# Nanobody substitutions against a Deinococcus IMPACT family protein

The target is a putative IMPACT (Imprinted ancient) family translation regulator from Deinococcus, possibly a single domain of it.

Target sequence: MNLGTGGLVRAYGGTAAACLSAAPRTLVRPRQTLTVSVPFEHVGALYHLLGTLDTVRGEETYGAHGVTLGAQLYPEDAGAFTRHLLDATRGAAVIEHGRGGA

Starting nanobody, numbered sequentially along the chain: QVKLEESGGGLVQAGGSLRLSCAASGRTSDIHFDGWFRQTPGKERELVAAIKLRNGKMHYADSVKGRFTISRDNAKSTVYLQMNSLKPEDTAVYYCAALDLEDGKLYWGPGTQVTVSS

All structures and binding outcomes here come from computational prediction, and none is measured in an experiment.

## CDR3, CDR1 and the target helix

Trial 1 makes G104Y, and the modelled interaction gets stronger. The binder's Gly104, in CDR3, only grazes target Glu41 and Gly44, whereas Tyr104 lies against Gly44, Tyr47 and His48 on a target helix. Since Gly44 has no side chain, it probably leaves room for a broad ring to settle there. Binder His32 also gains a hydrogen bond to target Tyr47, while binder Leu99 and Glu46 pick up contacts with target Tyr47 and Ala64, respectively. This design becomes the baseline.

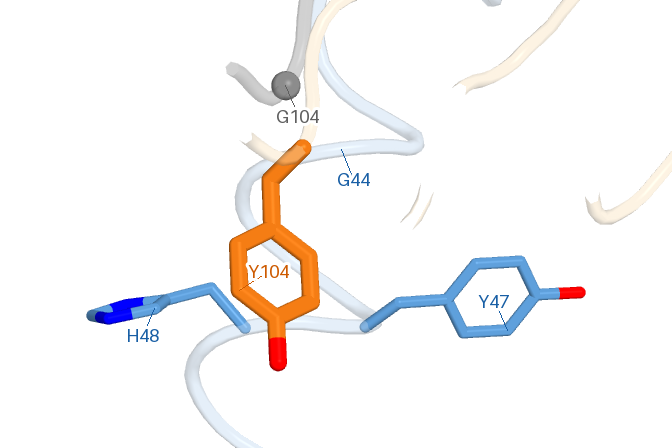
G104Y beside target Gly44, Tyr47 and His48, with the old side chain in gray, the new one in orange and target residues in blue. These views use one predicted model apiece and draw its polar contacts as dashes; the description keeps to bonds found in a majority of the models.

Trial 2, F33P/L101R, is expected to hurt badly. In the baseline, CDR1 Phe33 rests on target Phe40 and Tyr62, and CDR3 Leu101 on target Tyr47. Neither replacement keeps a stable contact. Binder His32 loses its hold on target Tyr47 and its hydrogen bond to Glu60, and new contacts from binder Lys52 and Leu53 do not compensate. Lost hydrophobic packing is a likely cause, though the two substitutions cannot be separated. Both are dropped.

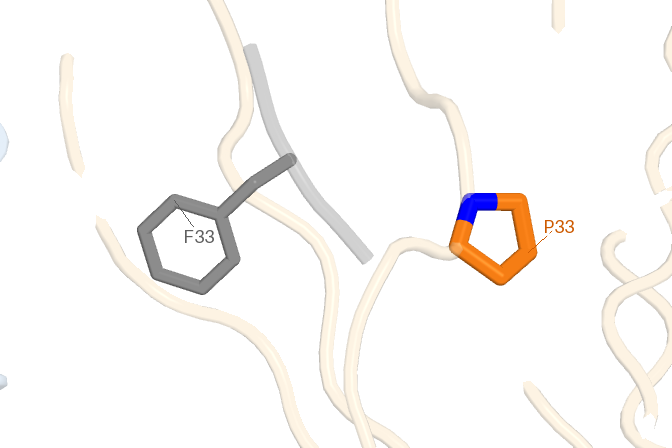
F33P, with the old binder overlaid on the new pose and no target residue near enough to draw.

With Y104R in trial 3, the predicted interaction is much weaker. Arg104 still reaches target Gly44 and His48, even hydrogen bonding to the latter, but it no longer covers Tyr47. That target ring also loses its contact with binder Leu99 and its hydrogen bond with binder His32. A flexible, charged chain seems a poor stand-in for a flat ring here, so Tyr104 stays.

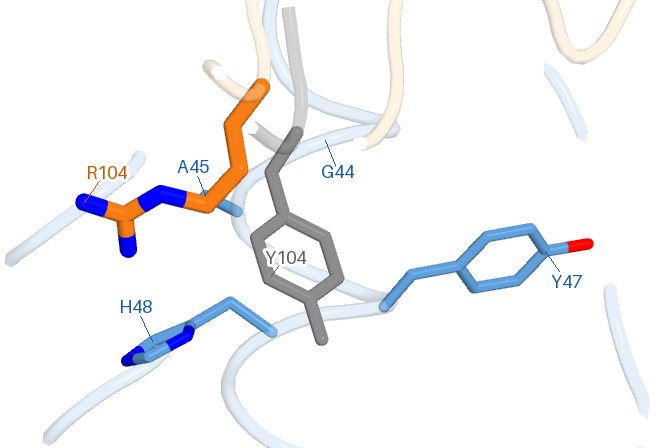
Y104R with target Gly44, Ala45, Tyr47 and His48.

Trial 4 tests L106M and leaves the modelled interaction about the same. At this CDR3 position, leucine and methionine both touch target Phe40, as suits two hydrophobic side chains of similar size. The baseline keeps leucine.

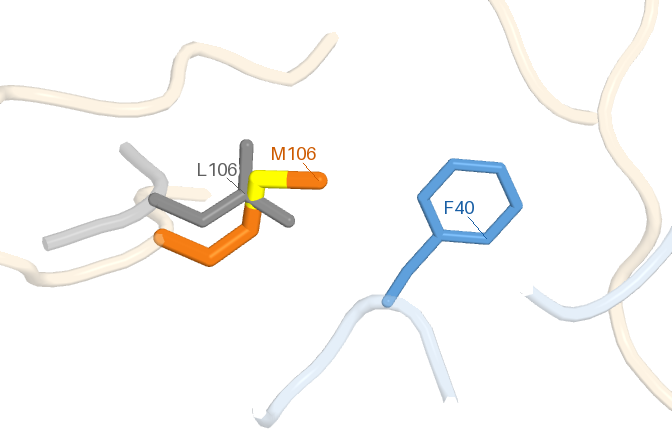
L106M next to target Phe40.

In trial 5, L99F/D100S is expected to help. Binder Leu99 touches only Tyr47 on the target, while Phe99 spans Val43, Gly44 and Tyr47. Neither aspartate nor serine at binder position 100 makes a lasting contact. In CDR2, Lys52 now lies against target Glu60 and Tyr62, and Asn55 hydrogen bonds to target Glu59. The His32 hydrogen bond to target Tyr47 and the Glu46 contact with target Ala64 disappear. Wider coverage of the helix is a plausible explanation, but removing the aspartate's charge could matter too. Both substitutions join Tyr104 in the baseline.

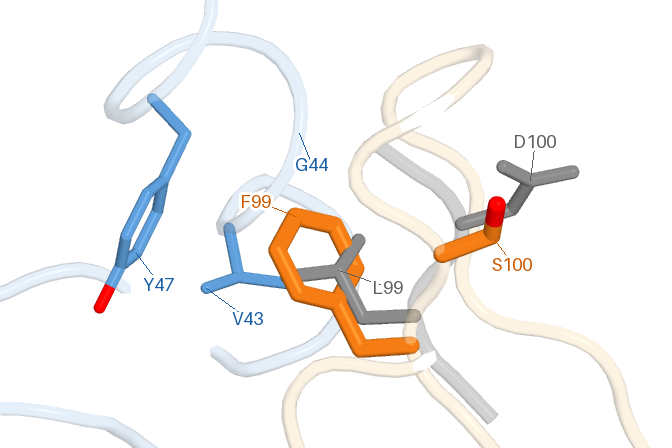
L99F/D100S with target Val43, Gly44 and Tyr47.

Trial 6 applies L106M to this baseline, with no clear change in predicted binding. Binder Leu106 now touches target Val43 as well as Phe40, and methionine retains only Phe40. The Val43 contact appears dispensable, perhaps because binder Phe99 also covers that residue. Leucine is retained.

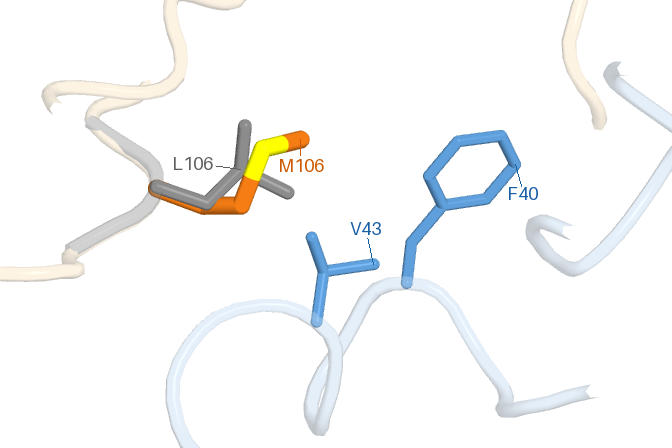
L106M with target Phe40 and Val43.

## CDR2, CDR1 and the acidic loop

For K52N/L53F, trial 7, the modelled interaction holds roughly level. Binder Lys52 forms salt bridges with target Glu59 and Glu60, hydrogen bonds to the Glu60 backbone and leans on Glu60 and Tyr62. Asn52 manages only a hydrogen bond to Glu60, and binder Asn55 lets go of Glu59. Position 53 has no persistent target contact as either leucine or phenylalanine. The lost salt bridges may be worth little because water competes for the same charges. Neither substitution is adopted.

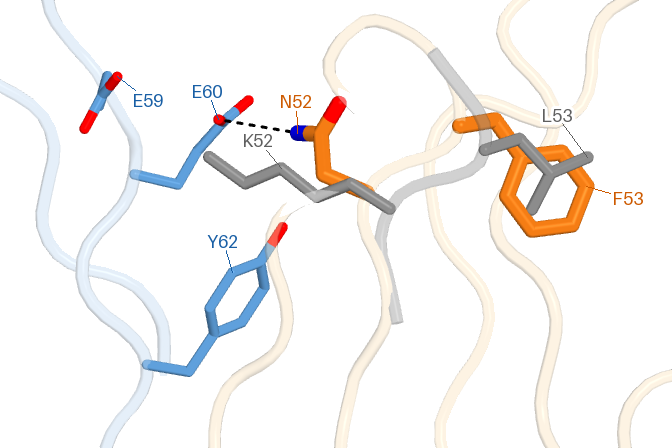
K52N/L53F with target Glu59, Glu60 and Tyr62.

Trial 8 introduces H32D, and predicted binding weakens sharply. In CDR1, His32 sits against target Tyr47 and Glu60 and hydrogen bonds to Glu60. Asp32 gives this up and puts a negative charge close to that glutamate. Other binder contacts go as well: Phe33 with target Phe40, the Glu44 hydrogen bond to target His65, and the Lys52 salt bridge to target Glu59. Repulsion, together with the loss of the ring, probably unsettles the wider interface. His32 remains.

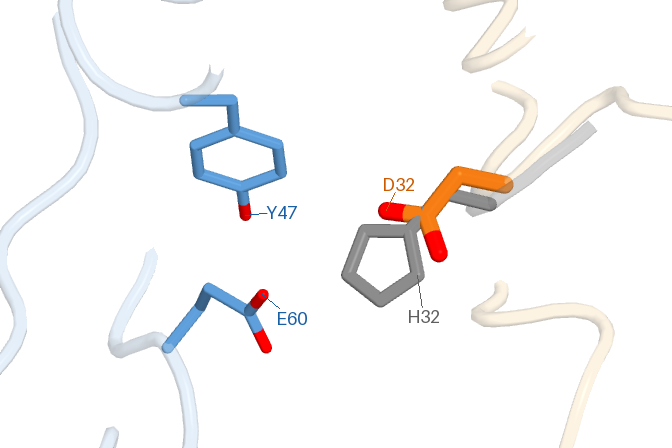
H32D beside target Tyr47 and Glu60.

## The aromatic patch and its neighbors

F33M, in trial 9, is predicted to hurt greatly. Binder Phe33 touches both target Phe40 and Tyr62, but Met33 reaches only Tyr62. This substitution is made alone, so it shows that position 33 is sensitive in its own right. Methionine is hydrophobic too, which suggests that the width and rigidity of the ring are what matter. The baseline keeps Phe33.

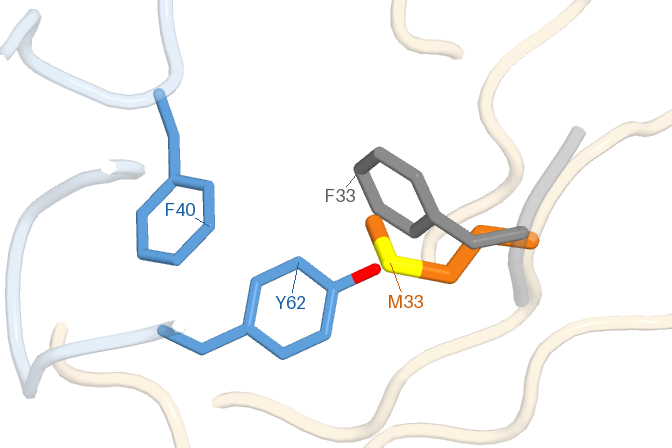
F33M with target Phe40 and Tyr62.

Trial 10 combines L53F/L106M, and the modelled interaction hardly moves. Binder Phe53, like the leucine it replaces, finds no regular partner on the target. Met106 again keeps target Phe40 and gives up Val43. Both substitutions appear tolerated, and neither is carried forward.

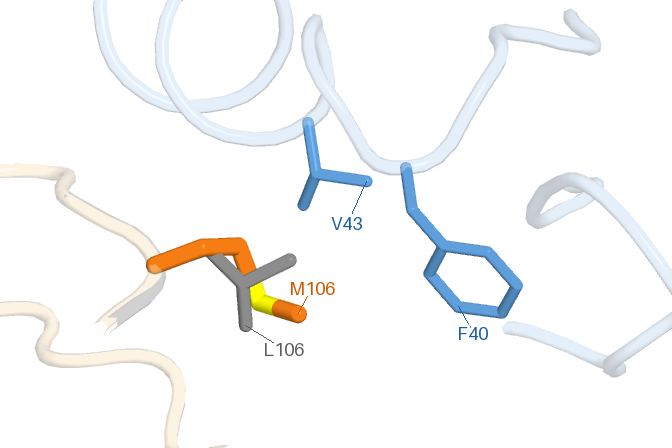
L106M with target Phe40 and Val43.

In trial 11, K52R/L101V is expected to make little difference. Binder Arg52 lies along target Glu59 and keeps that salt bridge, but drops the lysine's contacts with Glu60 and Tyr62. Binder Lys57 gains a salt bridge to Glu59, while binder His32 no longer presses against Glu60. The shorter Val101 only brushes target Tyr47. The acidic loop seems to accept several arrangements of partners, and the full reach of Leu101 may be unnecessary. The baseline is unchanged.

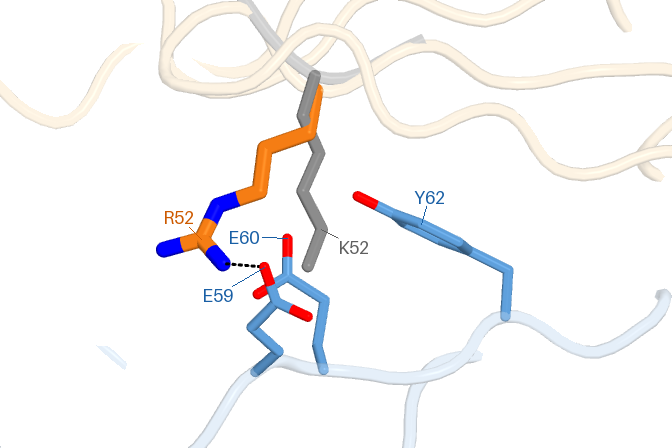
K52R with target Glu59, Glu60 and Tyr62.

Trial 12, F33V/L106F, makes the modelled interaction far weaker. Binder Phe33 normally meets target Phe40 and Tyr62, and Leu106 meets Phe40 and Val43. The variant cannot be placed reliably on the target, so its contacts offer no explanation. Losing the ring at position 33 would fit the F33M result, but the bulkier Phe106 might contribute as well. The pair is discarded.

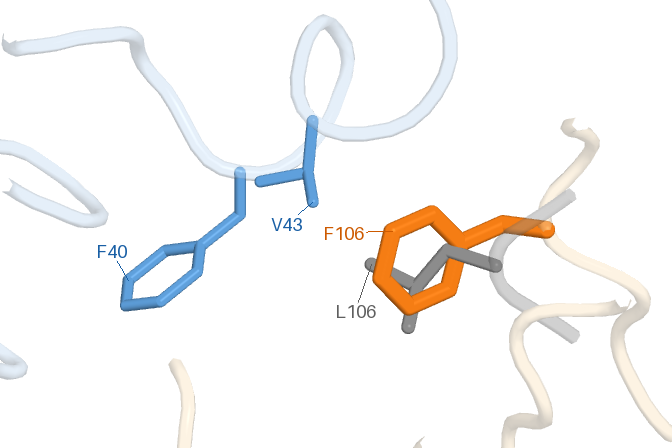
L106F with target Phe40 and Val43.

## The helix face and the loops around it

Trial 13 makes Y104I, which is expected to hurt considerably. Binder Ile104 touches the same target residues as tyrosine: Gly44, Tyr47 and His48. The losses appear elsewhere, as binder His32 eases off target Glu60, binder Phe33 leaves target Phe40, and binder Glu44 loses its hydrogen bond to target His65. The local contacts do not explain the result, though a branched side chain may seat the nanobody differently from a flat one. Tyrosine is kept.

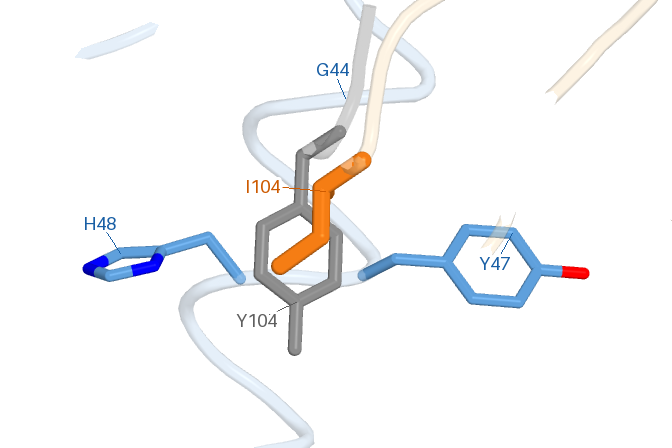
Y104I with target Gly44, Tyr47 and His48.

With Y104S in trial 14, predicted binding is again much weaker. Binder Ser104 stays against target Gly44 and His48 but falls short of Tyr47, and binder Phe33 loses target Phe40. A hydroxyl group alone does not replace tyrosine, which stays in the baseline. Taken with glycine, arginine and isoleucine, this points to the aromatic ring as the useful feature.

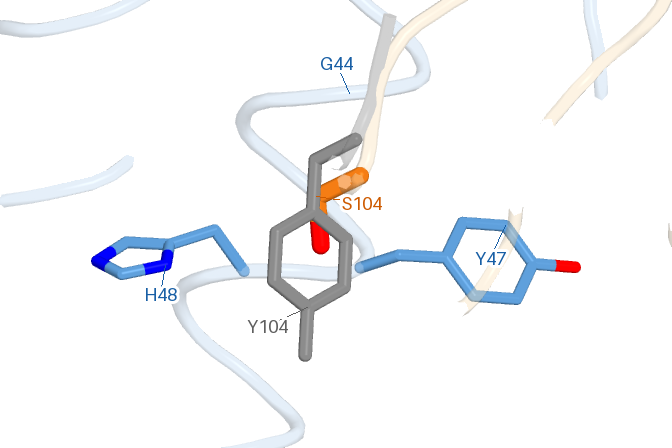
Y104S with target Gly44, Tyr47 and His48.

Trial 15 pairs L53F/R54D, and the modelled interaction is essentially unchanged. In CDR2, Arg54 forms a salt bridge with target Glu59, whereas neither Asp54 nor Phe53 holds on to the target. Binder His59 gains a hydrogen bond to the backbone of target Tyr62. Unlike Asp32, this aspartate does not sit persistently beside a target carboxylate, which may be why it is tolerated. Neither substitution is taken up.

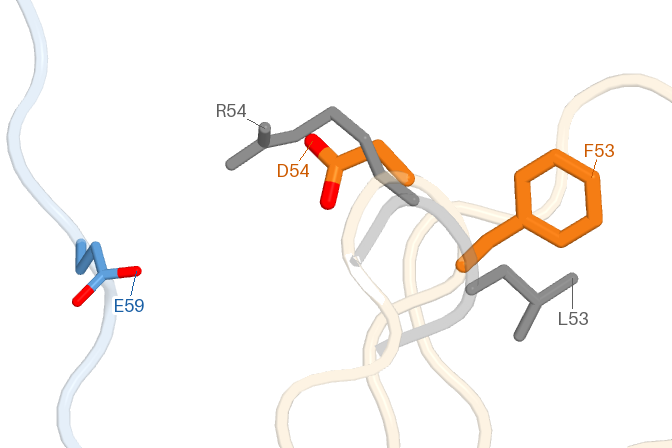
L53F/R54D with target Glu59.

In trial 16, F33Q/L101W is expected to hurt severely. It replaces the binder ring that meets target Phe40 and Tyr62 with a polar side chain, and greatly enlarges the binder residue that meets target Tyr47. No dependable binding arrangement emerges, so the new contacts are unknown. The result agrees with the other replacements of Phe33, and the effect of Trp101 alone remains open. Both are set aside.

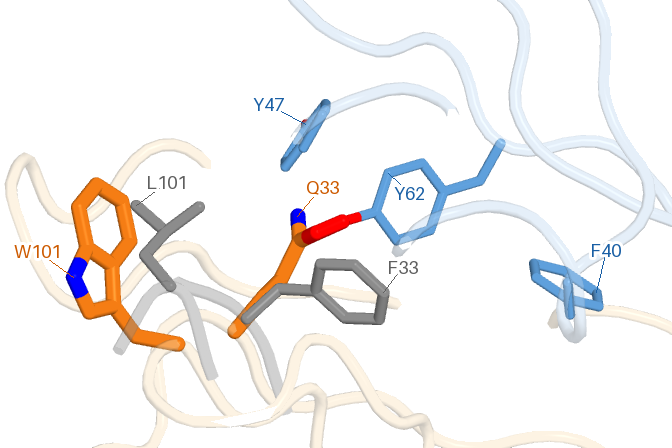
F33Q/L101W with target Phe40, Tyr47 and Tyr62.

## The whole interface

The best design is the baseline from trial 5, carrying L99F/D100S/G104Y. Its predicted interaction is far stronger than that of the starting nanobody, and its interface is modelled with confidence.

Final sequence: QVKLEESGGGLVQAGGSLRLSCAASGRTSDIHFDGWFRQTPGKERELVAAIKLRNGKMHYADSVKGRFTISRDNAKSTVYLQMNSLKPEDTAVYYCAAFSLEDYKLYWGPGTQVTVSS

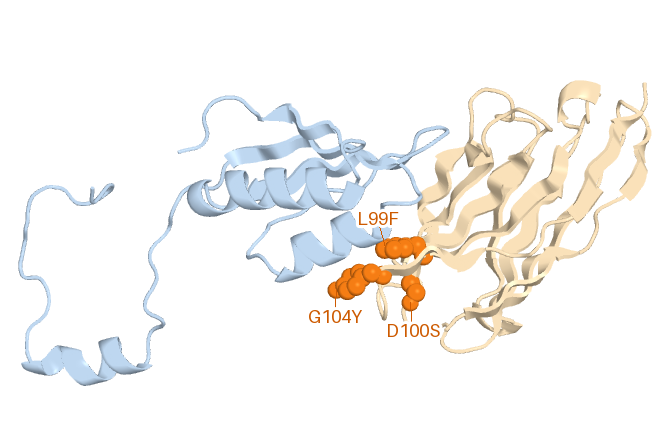
The final complex, with the target in pale blue, the binder in pale orange and the side chains that differ from the start as orange spheres.

On the target helix from Val43 to His48, the predictions favor aromatic coverage. Binder position 104 does best with tyrosine, and arginine, isoleucine and serine are to be avoided there. Phenylalanine at 99 is favored together with serine at 100, although their separate contributions are unknown. Smaller hydrophobic side chains serve alongside them: leucine or possibly valine at 101, and leucine or methionine at 106.

Against target Phe40 and Tyr62, the predictions favor keeping binder Phe33, since every design that replaces it fares much worse. Binder Phe37, Leu47, Ala50 and His59 complete this patch. Leu47 also makes a backbone hydrogen bond with target Ala64, and binder Glu44 and the Arg45 backbone hydrogen bond to target His65. None of these supporting positions is varied in the trials.

At the acidic loop, the predictions favor histidine at binder position 32, between target Tyr47 and Glu60, and strongly disfavor aspartate there. Binder positions 52 to 54 are more forgiving, and their salt bridges to target Glu59 and Glu60 appear to matter less than well-fitted rings against the target's helix and aromatic patch.